# Fitting a Nanobody to a Helix and a Strand Edge on FeoA

How do you grip a surface that offers polar side chains, exposed backbone and only a modest patch of hydrocarbon? A binder has to cover the greasy parts while finding partners for the polar groups it takes away from water. That is our problem at a site on the iron transporter FeoA from Nostocales, where a helix lies beside a strand.

Here is the target: MFEPFSVSGCSLSLLQPGEQGIIAFYQTQDQKILDQIHSAGIKIGTCITLEQRLPVLQIKVAGESLSLSQKVAQTIYVRIVDN

And here is the starting nanobody: QVQLVESGGGLVQAGGSLRLSCAASGLTSSIGRLAWFRRAPGKEREFVAAIYSSGEISYYADSVKGRFTISRDHAKNTVSLQMNSLRPEDTAVYYCAASLSSSYRDRTSRGGYDYWGQGTRVTVSA

Folding the sequences together gives this model.
Amino acid sequence: MFEPFSVSGCSLSLLQPGEQGIIAFYQTQDQKILDQIHSAGIKIGTCITLEQRLPVLQIKVAGESLSLSQKVAQTIYVRIVDN
Amino acid sequence: QVQLVESGGGLVQAGGSLRLSCAASGLTSSIGRLAWFRRAPGKEREFVAAIYSSGEISYYADSVKGRFTISRDHAKNTVSLQMNSLRPEDTAVYYCAASLSSSYRDRTSRGGYDYWGQGTRVTVSA
Repeated sequence: MFEPFSVSGCSLSLLQPGEQGIIAFYQTQDQKILDQIHSAGIKIGTCITLEQRLPVLQIKVAGESLSLSQKVAQTIYVRIVDN
Repeated sequence: QVQLVESGGGLVQAGGSLRLSCAASGLTSSIGRLAWFRRAPGKEREFVAAIYSSGEISYYADSVKGRFTISRDHAKNTVSLQMNSLRPEDTAVYYCAASLSSSYRDRTSRGGYDYWGQGTRVTVSA
């Protein structure tokens, strides 16, 4: 699938527990999914930490833990943060 | 305009599991978020877990993270709370709540929810 900018990123679901990423883009045009992501406080440029992948993908955003369905998680792409 | 009815409360030993359900009726298409709160004896109501109406995003209080799971059954218009590894401090009346807003603001406070059930009692014995 073509990305609108030549921005390097990987699927959120490919991070390992403890890794951080910055939200780079969403690979969906489904406005219902996009609205849910934004309503949850997840925006392009947001820094997130992956907490667990199973049984449900869980991320930390601004000090709060969110669990994401696979359907939502598959649409989110991040740039991995080098520490 | 929205009615919420909790069920599934009861007595359980520490370390055990219990599943609560909340049935929503009325003008349910307007609901943006569903949540569970609890009130322990002598304490104020506190946030437990919430889920967006689509069922795709959920969030939890730190005290229950890893032990409780909130989920939604769209076909039955219900939200459930699976409670595992229960502790005596989980003893409380559990309330189902609904908000007409999908905003992340106030999602952990009572003021962020417009409709409330009457509660179901959970007792966890040592």

Every structure and outcome that follows is computed, with nothing measured by experiment. Each round mutates the current lead, meaning the best design so far.

## The loops facing the helix

We begin in the binder's CDR3 loop, with glutamine in place of Ser103, which only grazes the target's Ser39. Predicted affinity after this mutation is essentially unchanged, and serine stays. Glutamine grazes the same residue, so its extra length apparently finds nothing to hold.

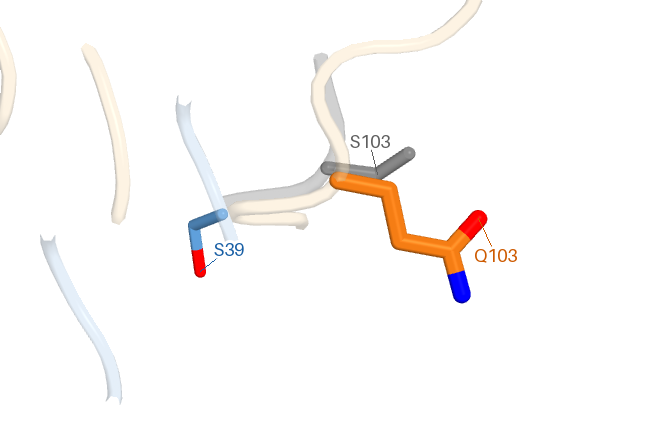
Glutamine (orange) in place of Ser103 (gray), with the target's Ser39 in blue. The close-ups each come from a single predicted structure, whose polar contacts are dashed; some don't hold up in repeat predictions, and the text doesn't count them.

Over in CDR2, we try alanine in place of Ser54, which rests against the target's Gln36 and hydrogen-bonds to it. The substitution is predicted to be neutral and is not kept. Alanine loses the hydrogen bond, though a new one from the backbone of binder Glu56 to Gln36 may compensate.

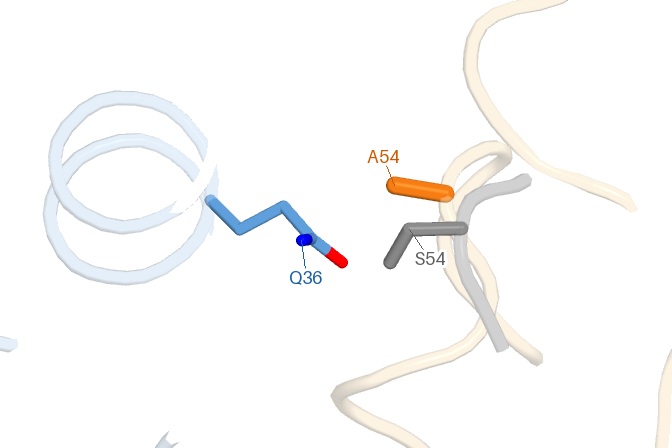
Alanine in place of Ser54, beside the target's Gln36.

Next comes phenylalanine in place of Ile57, which nestles among the target's Gln36, Ala40, Leu68 and Val72. The model says this greatly weakens the interface, so isoleucine stays. No reliable bound arrangement emerges, perhaps because the ring is too bulky for the space between helix and strand.

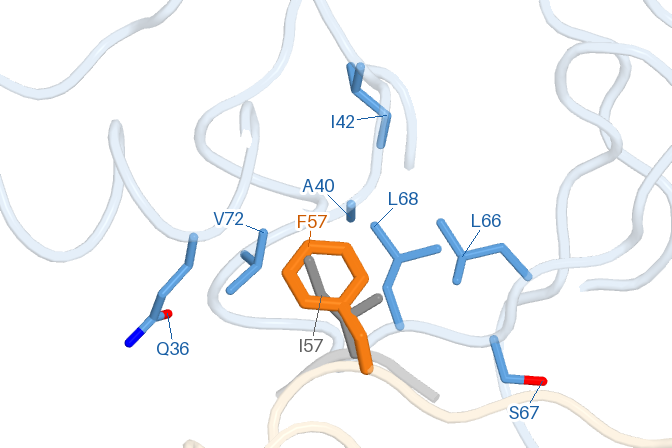
Phenylalanine in place of Ile57, with target residues including Gln36, Ala40, Leu68 and Val72.

Now take leucine in place of Ser54, again removing the hydroxyl beside the target's Gln36. Relative to the current lead, predicted binding improves, and we carry Leu54 forward. Leucine lies against the target's Lys32, Ile33 and Gln36, while binder Tyr59 gains contact with target Ser65. A larger nonpolar side chain probably helps by covering more of the helix.

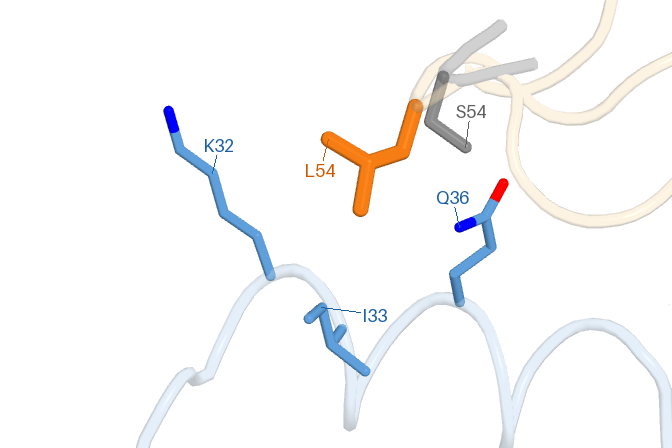
Leucine in place of Ser54, with the target's Lys32, Ile33 and Gln36.

What about tryptophan in place of Tyr52, the CDR2 ring lying over the target's Gln36, Ser39 and Ala40? If we introduce it, the computed verdict is weaker binding, so tyrosine remains. Tryptophan keeps Gln36 and Ala40 but loses Ser39, suggesting a poorer fit, despite a new hydrogen bond from binder Tyr59 to target Glu64.

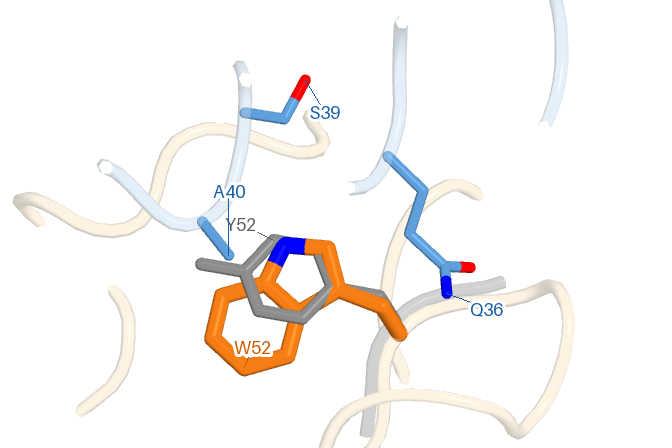
Tryptophan in place of Tyr52, with the target's Gln36, Ser39 and Ala40.

## Around the strand edge

This round combines aspartate in place of Glu56, tyrosine in place of Ser58 and asparagine in place of Thr108. Glu56 hydrogen-bonds to the target's Gln36 and Ser69, touches Val72 and forms a salt bridge with Lys71. Ser58 pairs backbone to backbone with target Ser67, while Thr108, in CDR3, has no lasting contact.

Predicted affinity after these mutations is improved, and all three join the current lead. Asp56 gives up the salt bridge but keeps its backbone pairing with Ser69. Tyr58 also keeps its pairing and lays its ring against the target's Val56 and Ser67, and Asn108 hydrogen-bonds to target Glu64. The added coverage plausibly helps, but we cannot credit any single mutation.

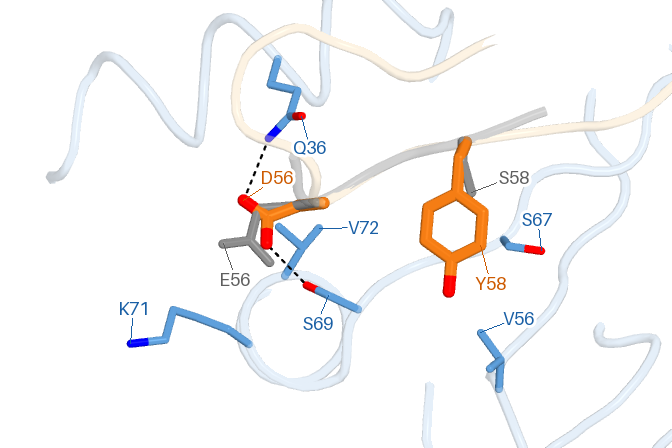
Aspartate in place of Glu56 and tyrosine in place of Ser58, with target residues including Val56, Ser67, Ser69 and Lys71.

Between those CDR2 positions, we try asparagine in place of Ile57, which now touches the target's Gln36, Ile37, Ala40, Leu66 and Leu68. The substitution sharply reduces predicted affinity and is dropped. The model cannot place the binder with confidence. An amide is probably costly to bury among such greasy neighbours.

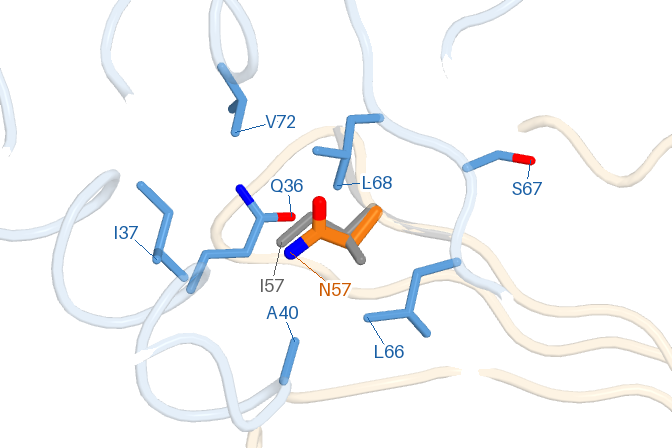
Asparagine in place of Ile57, overlaid on the earlier pose, with target residues including Ile37, Ala40, Leu66 and Leu68.

Then we put arginine in place of Asn108, the hydrogen-bond partner of target Glu64. The model says the interface is about as strong as before, so asparagine stays. Arginine leans on Glu64 and forms a salt bridge, but the cost of pulling charges out of water may cancel the gain.

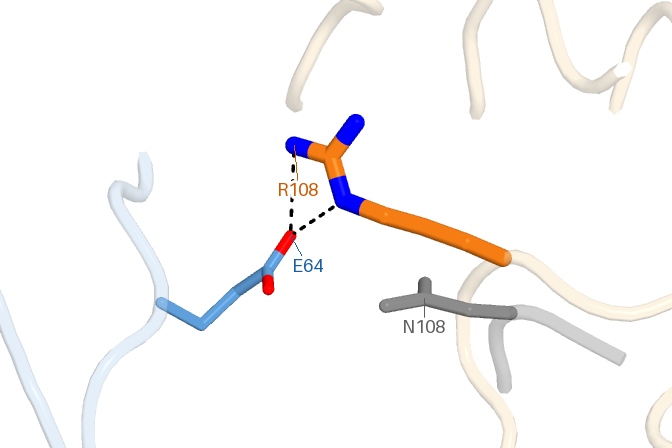
Arginine in place of Asn108, with the target's Glu64.

Further along CDR3 comes phenylalanine in place of Tyr113, which makes no persistent contact with the target. Against the current lead, predicted binding holds level, and we keep tyrosine. Phenylalanine does not engage the target either, which probably explains the indifference.

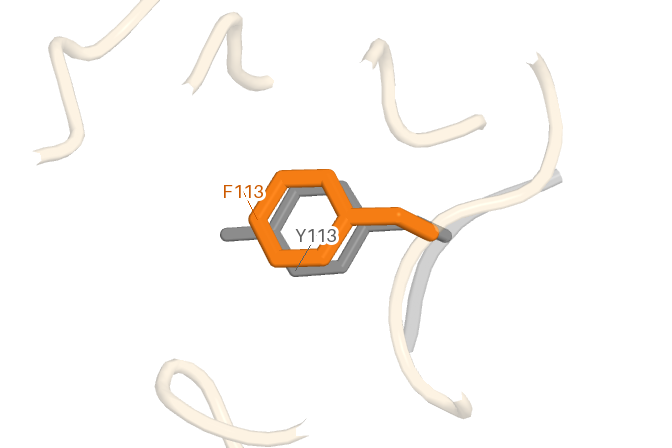
Phenylalanine in place of Tyr113, with no target residue near enough to draw.

## The end of the helix and the adjoining hollow

Now consider arginine in place of Tyr52, arginine in place of Ser102 and threonine in place of Ser103. Tyr52 covers the target's Gln36, Ser39 and Ala40 and hydrogen-bonds to the Ser39 backbone, while both binder serines merely brush Ser39. With these introduced, the computed verdict is severely impaired binding, and none is kept. There is no trustworthy structure to inspect, and this round alone cannot assign blame.

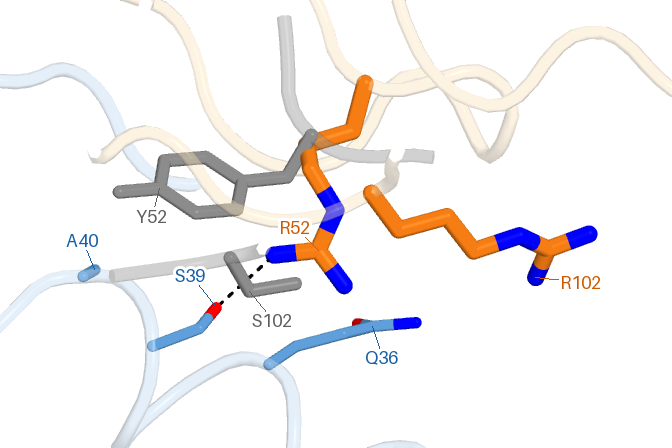
Arginines in place of Tyr52 and Ser102, with the target's Gln36, Ser39 and Ala40.

We follow with asparagine in place of Tyr52, setting a small amide against that same stretch of helix. Predicted affinity afterwards is greatly reduced, and the current lead stands. No convincing complex forms, possibly because asparagine cannot cover the surface that the ring does.

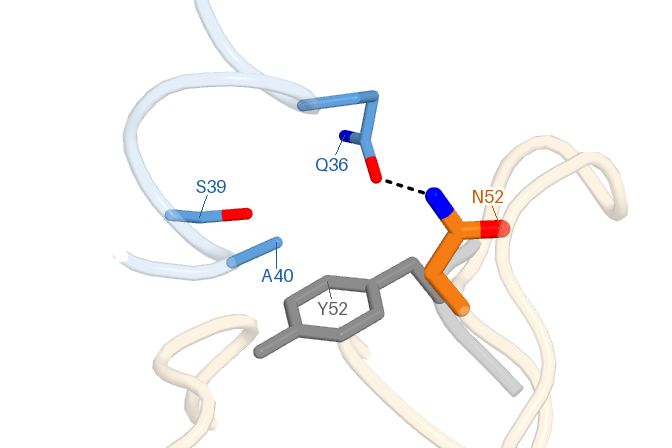
Asparagine in place of Tyr52, with the target's Gln36, Ser39 and Ala40.

Next is leucine in place of Ile57, in the hollow lined by the target's Gln36, Ile37, Ala40, Leu66 and Leu68. This substitution cuts predicted affinity drastically and is discarded, with no dependable pose. Leucine matches isoleucine in size and greasiness but branches one carbon further out, so shape seems to matter. Isoleucine's preference for an extended backbone may also contribute.

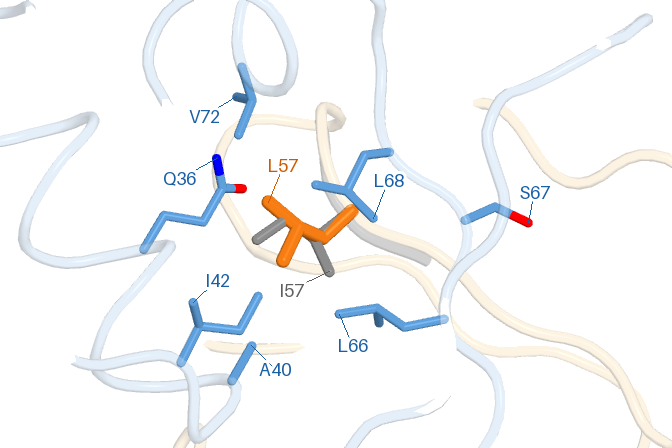
Leucine in place of Ile57, with target residues including Ala40, Leu66, Leu68 and Val72.

Here is arginine in place of Tyr52 by itself, replacing the ring over the target's Gln36, Ser39 and Ala40. The model says the interface is far weaker and settles on no clear arrangement, so tyrosine stays. A flexible, charged chain appears to be a poor stand-in for the ring, and it could alone account for the loss seen in the combined round.

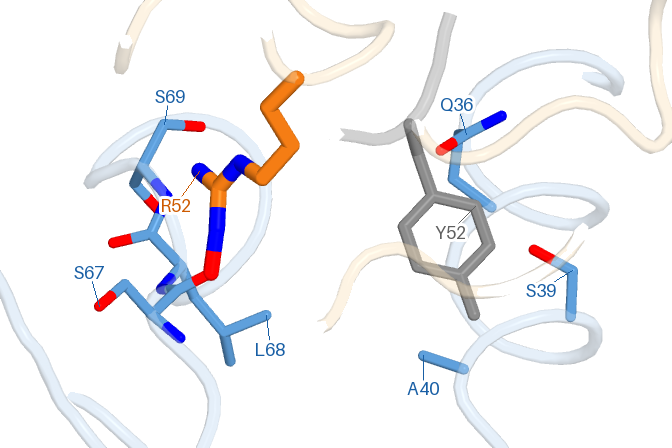
Arginine in place of Tyr52, with target residues including Gln36, Ser39 and Ala40.

Back in CDR3, we try glutamine in place of Tyr104, which rests on the target's Ala40 and Gly41. Relative to the current lead, predicted binding is about the same, and tyrosine is retained. Glutamine only skims the target's His38, Ser39 and Gly41, suggesting that this ring contributes little at this stage.

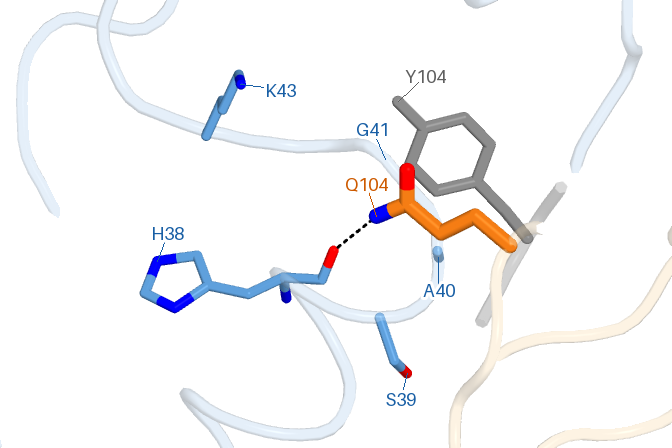
Glutamine in place of Tyr104, with target residues including His38, Ser39 and Gly41.

## The CDR2 turn against the helix

Take valine in place of Gly55, which scarcely reaches the target's Gln36. If we introduce it, the computed verdict is improved binding, and Val55 enters the current lead. Valine meets target Ile33, and its backbone hydrogen-bonds to Gln36. Binder Gly32 gains a backbone hydrogen bond to Gln36, and Tyr52 gains bonds to target Ser39 and the Ala40 backbone. Meanwhile Asp56 loses its bonds to Gln36 and keeps only the backbone pairing among its bonds to Ser69. The benefit may come from both the nonpolar contact and this resettling.

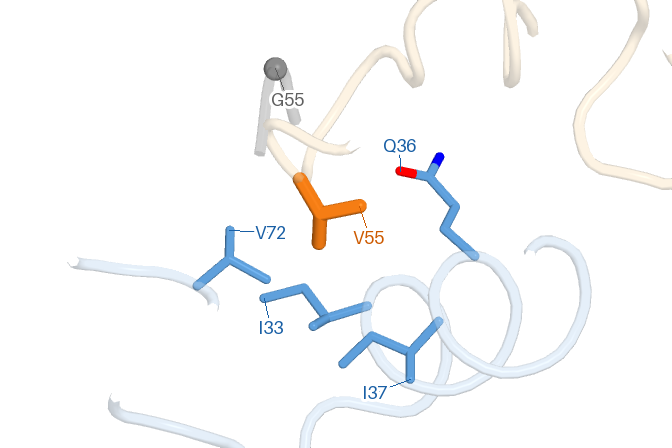
Valine in place of Gly55, with the target's Ile33, Gln36, Ile37 and Val72.

Next door we put serine in place of Leu54, which now lies against the target's Lys32 and Gln36. Predicted affinity after this reversal is reduced, so leucine stays. Serine still touches Lys32 and keeps a backbone hydrogen bond to Gln36, but it no longer presses against that glutamine, and binder Tyr104 loses its own bond to it. Leucine's bulk seems useful even with Val55 alongside.

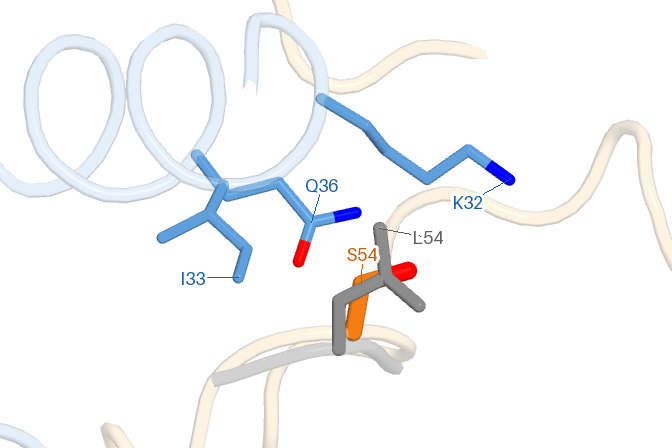
Serine in place of Leu54, with the target's Lys32, Ile33 and Gln36.

Now we try glutamine in place of Tyr52, which covers the target's Gln36, Ser39 and Ala40 and hydrogen-bonds to Ser39 and the Ala40 backbone. The substitution greatly reduces predicted affinity and is set aside. Glutamine touches Gln36 and bonds to its backbone but abandons Ser39 and Ala40. Hydrogen bonding alone apparently cannot replace tyrosine's reach and flat face.

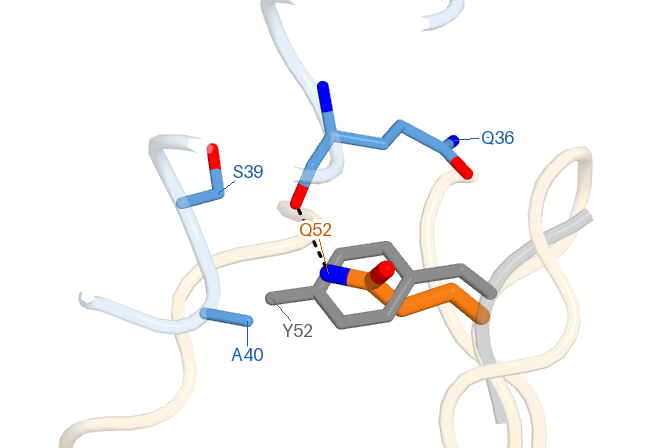
Glutamine in place of Tyr52, with the target's Gln36, Ser39 and Ala40.

## The interface as a whole

The best design carries Leu54, Val55, Asp56, Tyr58 and Asn108. Its interface is modelled with confidence, and it is predicted to bind far better than the starting nanobody.

Here is its sequence: QVQLVESGGGLVQAGGSLRLSCAASGLTSSIGRLAWFRRAPGKEREFVAAIYSLVDIYYYADSVKGRFTISRDHAKNTVSLQMNSLRPEDTAVYYCAASLSSSYRDRNSRGGYDYWGQGTRVTVSA

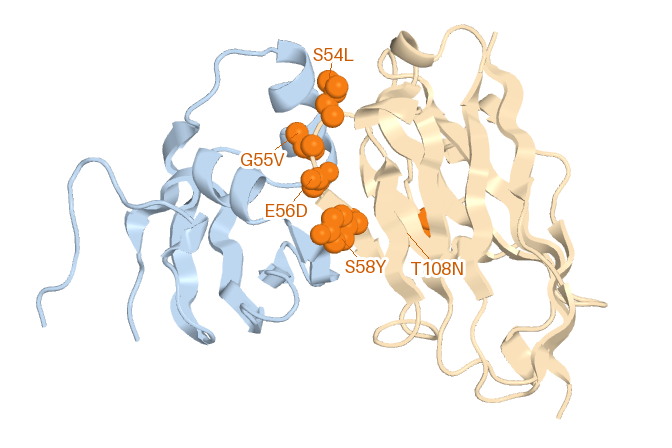
The whole final complex, with the target pale blue, the binder pale orange and side chains that differ from the start as orange spheres.

So what does FeoA want from a binder? The predictions favor an interface carried by CDR2, with tyrosine at 52 lying across the helix and isoleucine at 57 filling the hollow between helix and strand. They favor nonpolar side chains on the turn, leucine at 54 and valine at 55, against the target's Lys32, Ile33 and Gln36. Along the strand edge, they favor keeping the backbone at 56 and 58 paired with target Ser69 and Ser67, although Asp56, Tyr58 and Asn108 are supported only as a group.

Binder positions 103, 104, 108 and 113 tolerate the single mutations tried, without predicted gain even from a new salt bridge. The changes to avoid, according to the model, are shrinking Leu54 to serine, trading Tyr52 for an amide, arginine or a larger ring, and altering the size, polarity or even the branching of Ile57.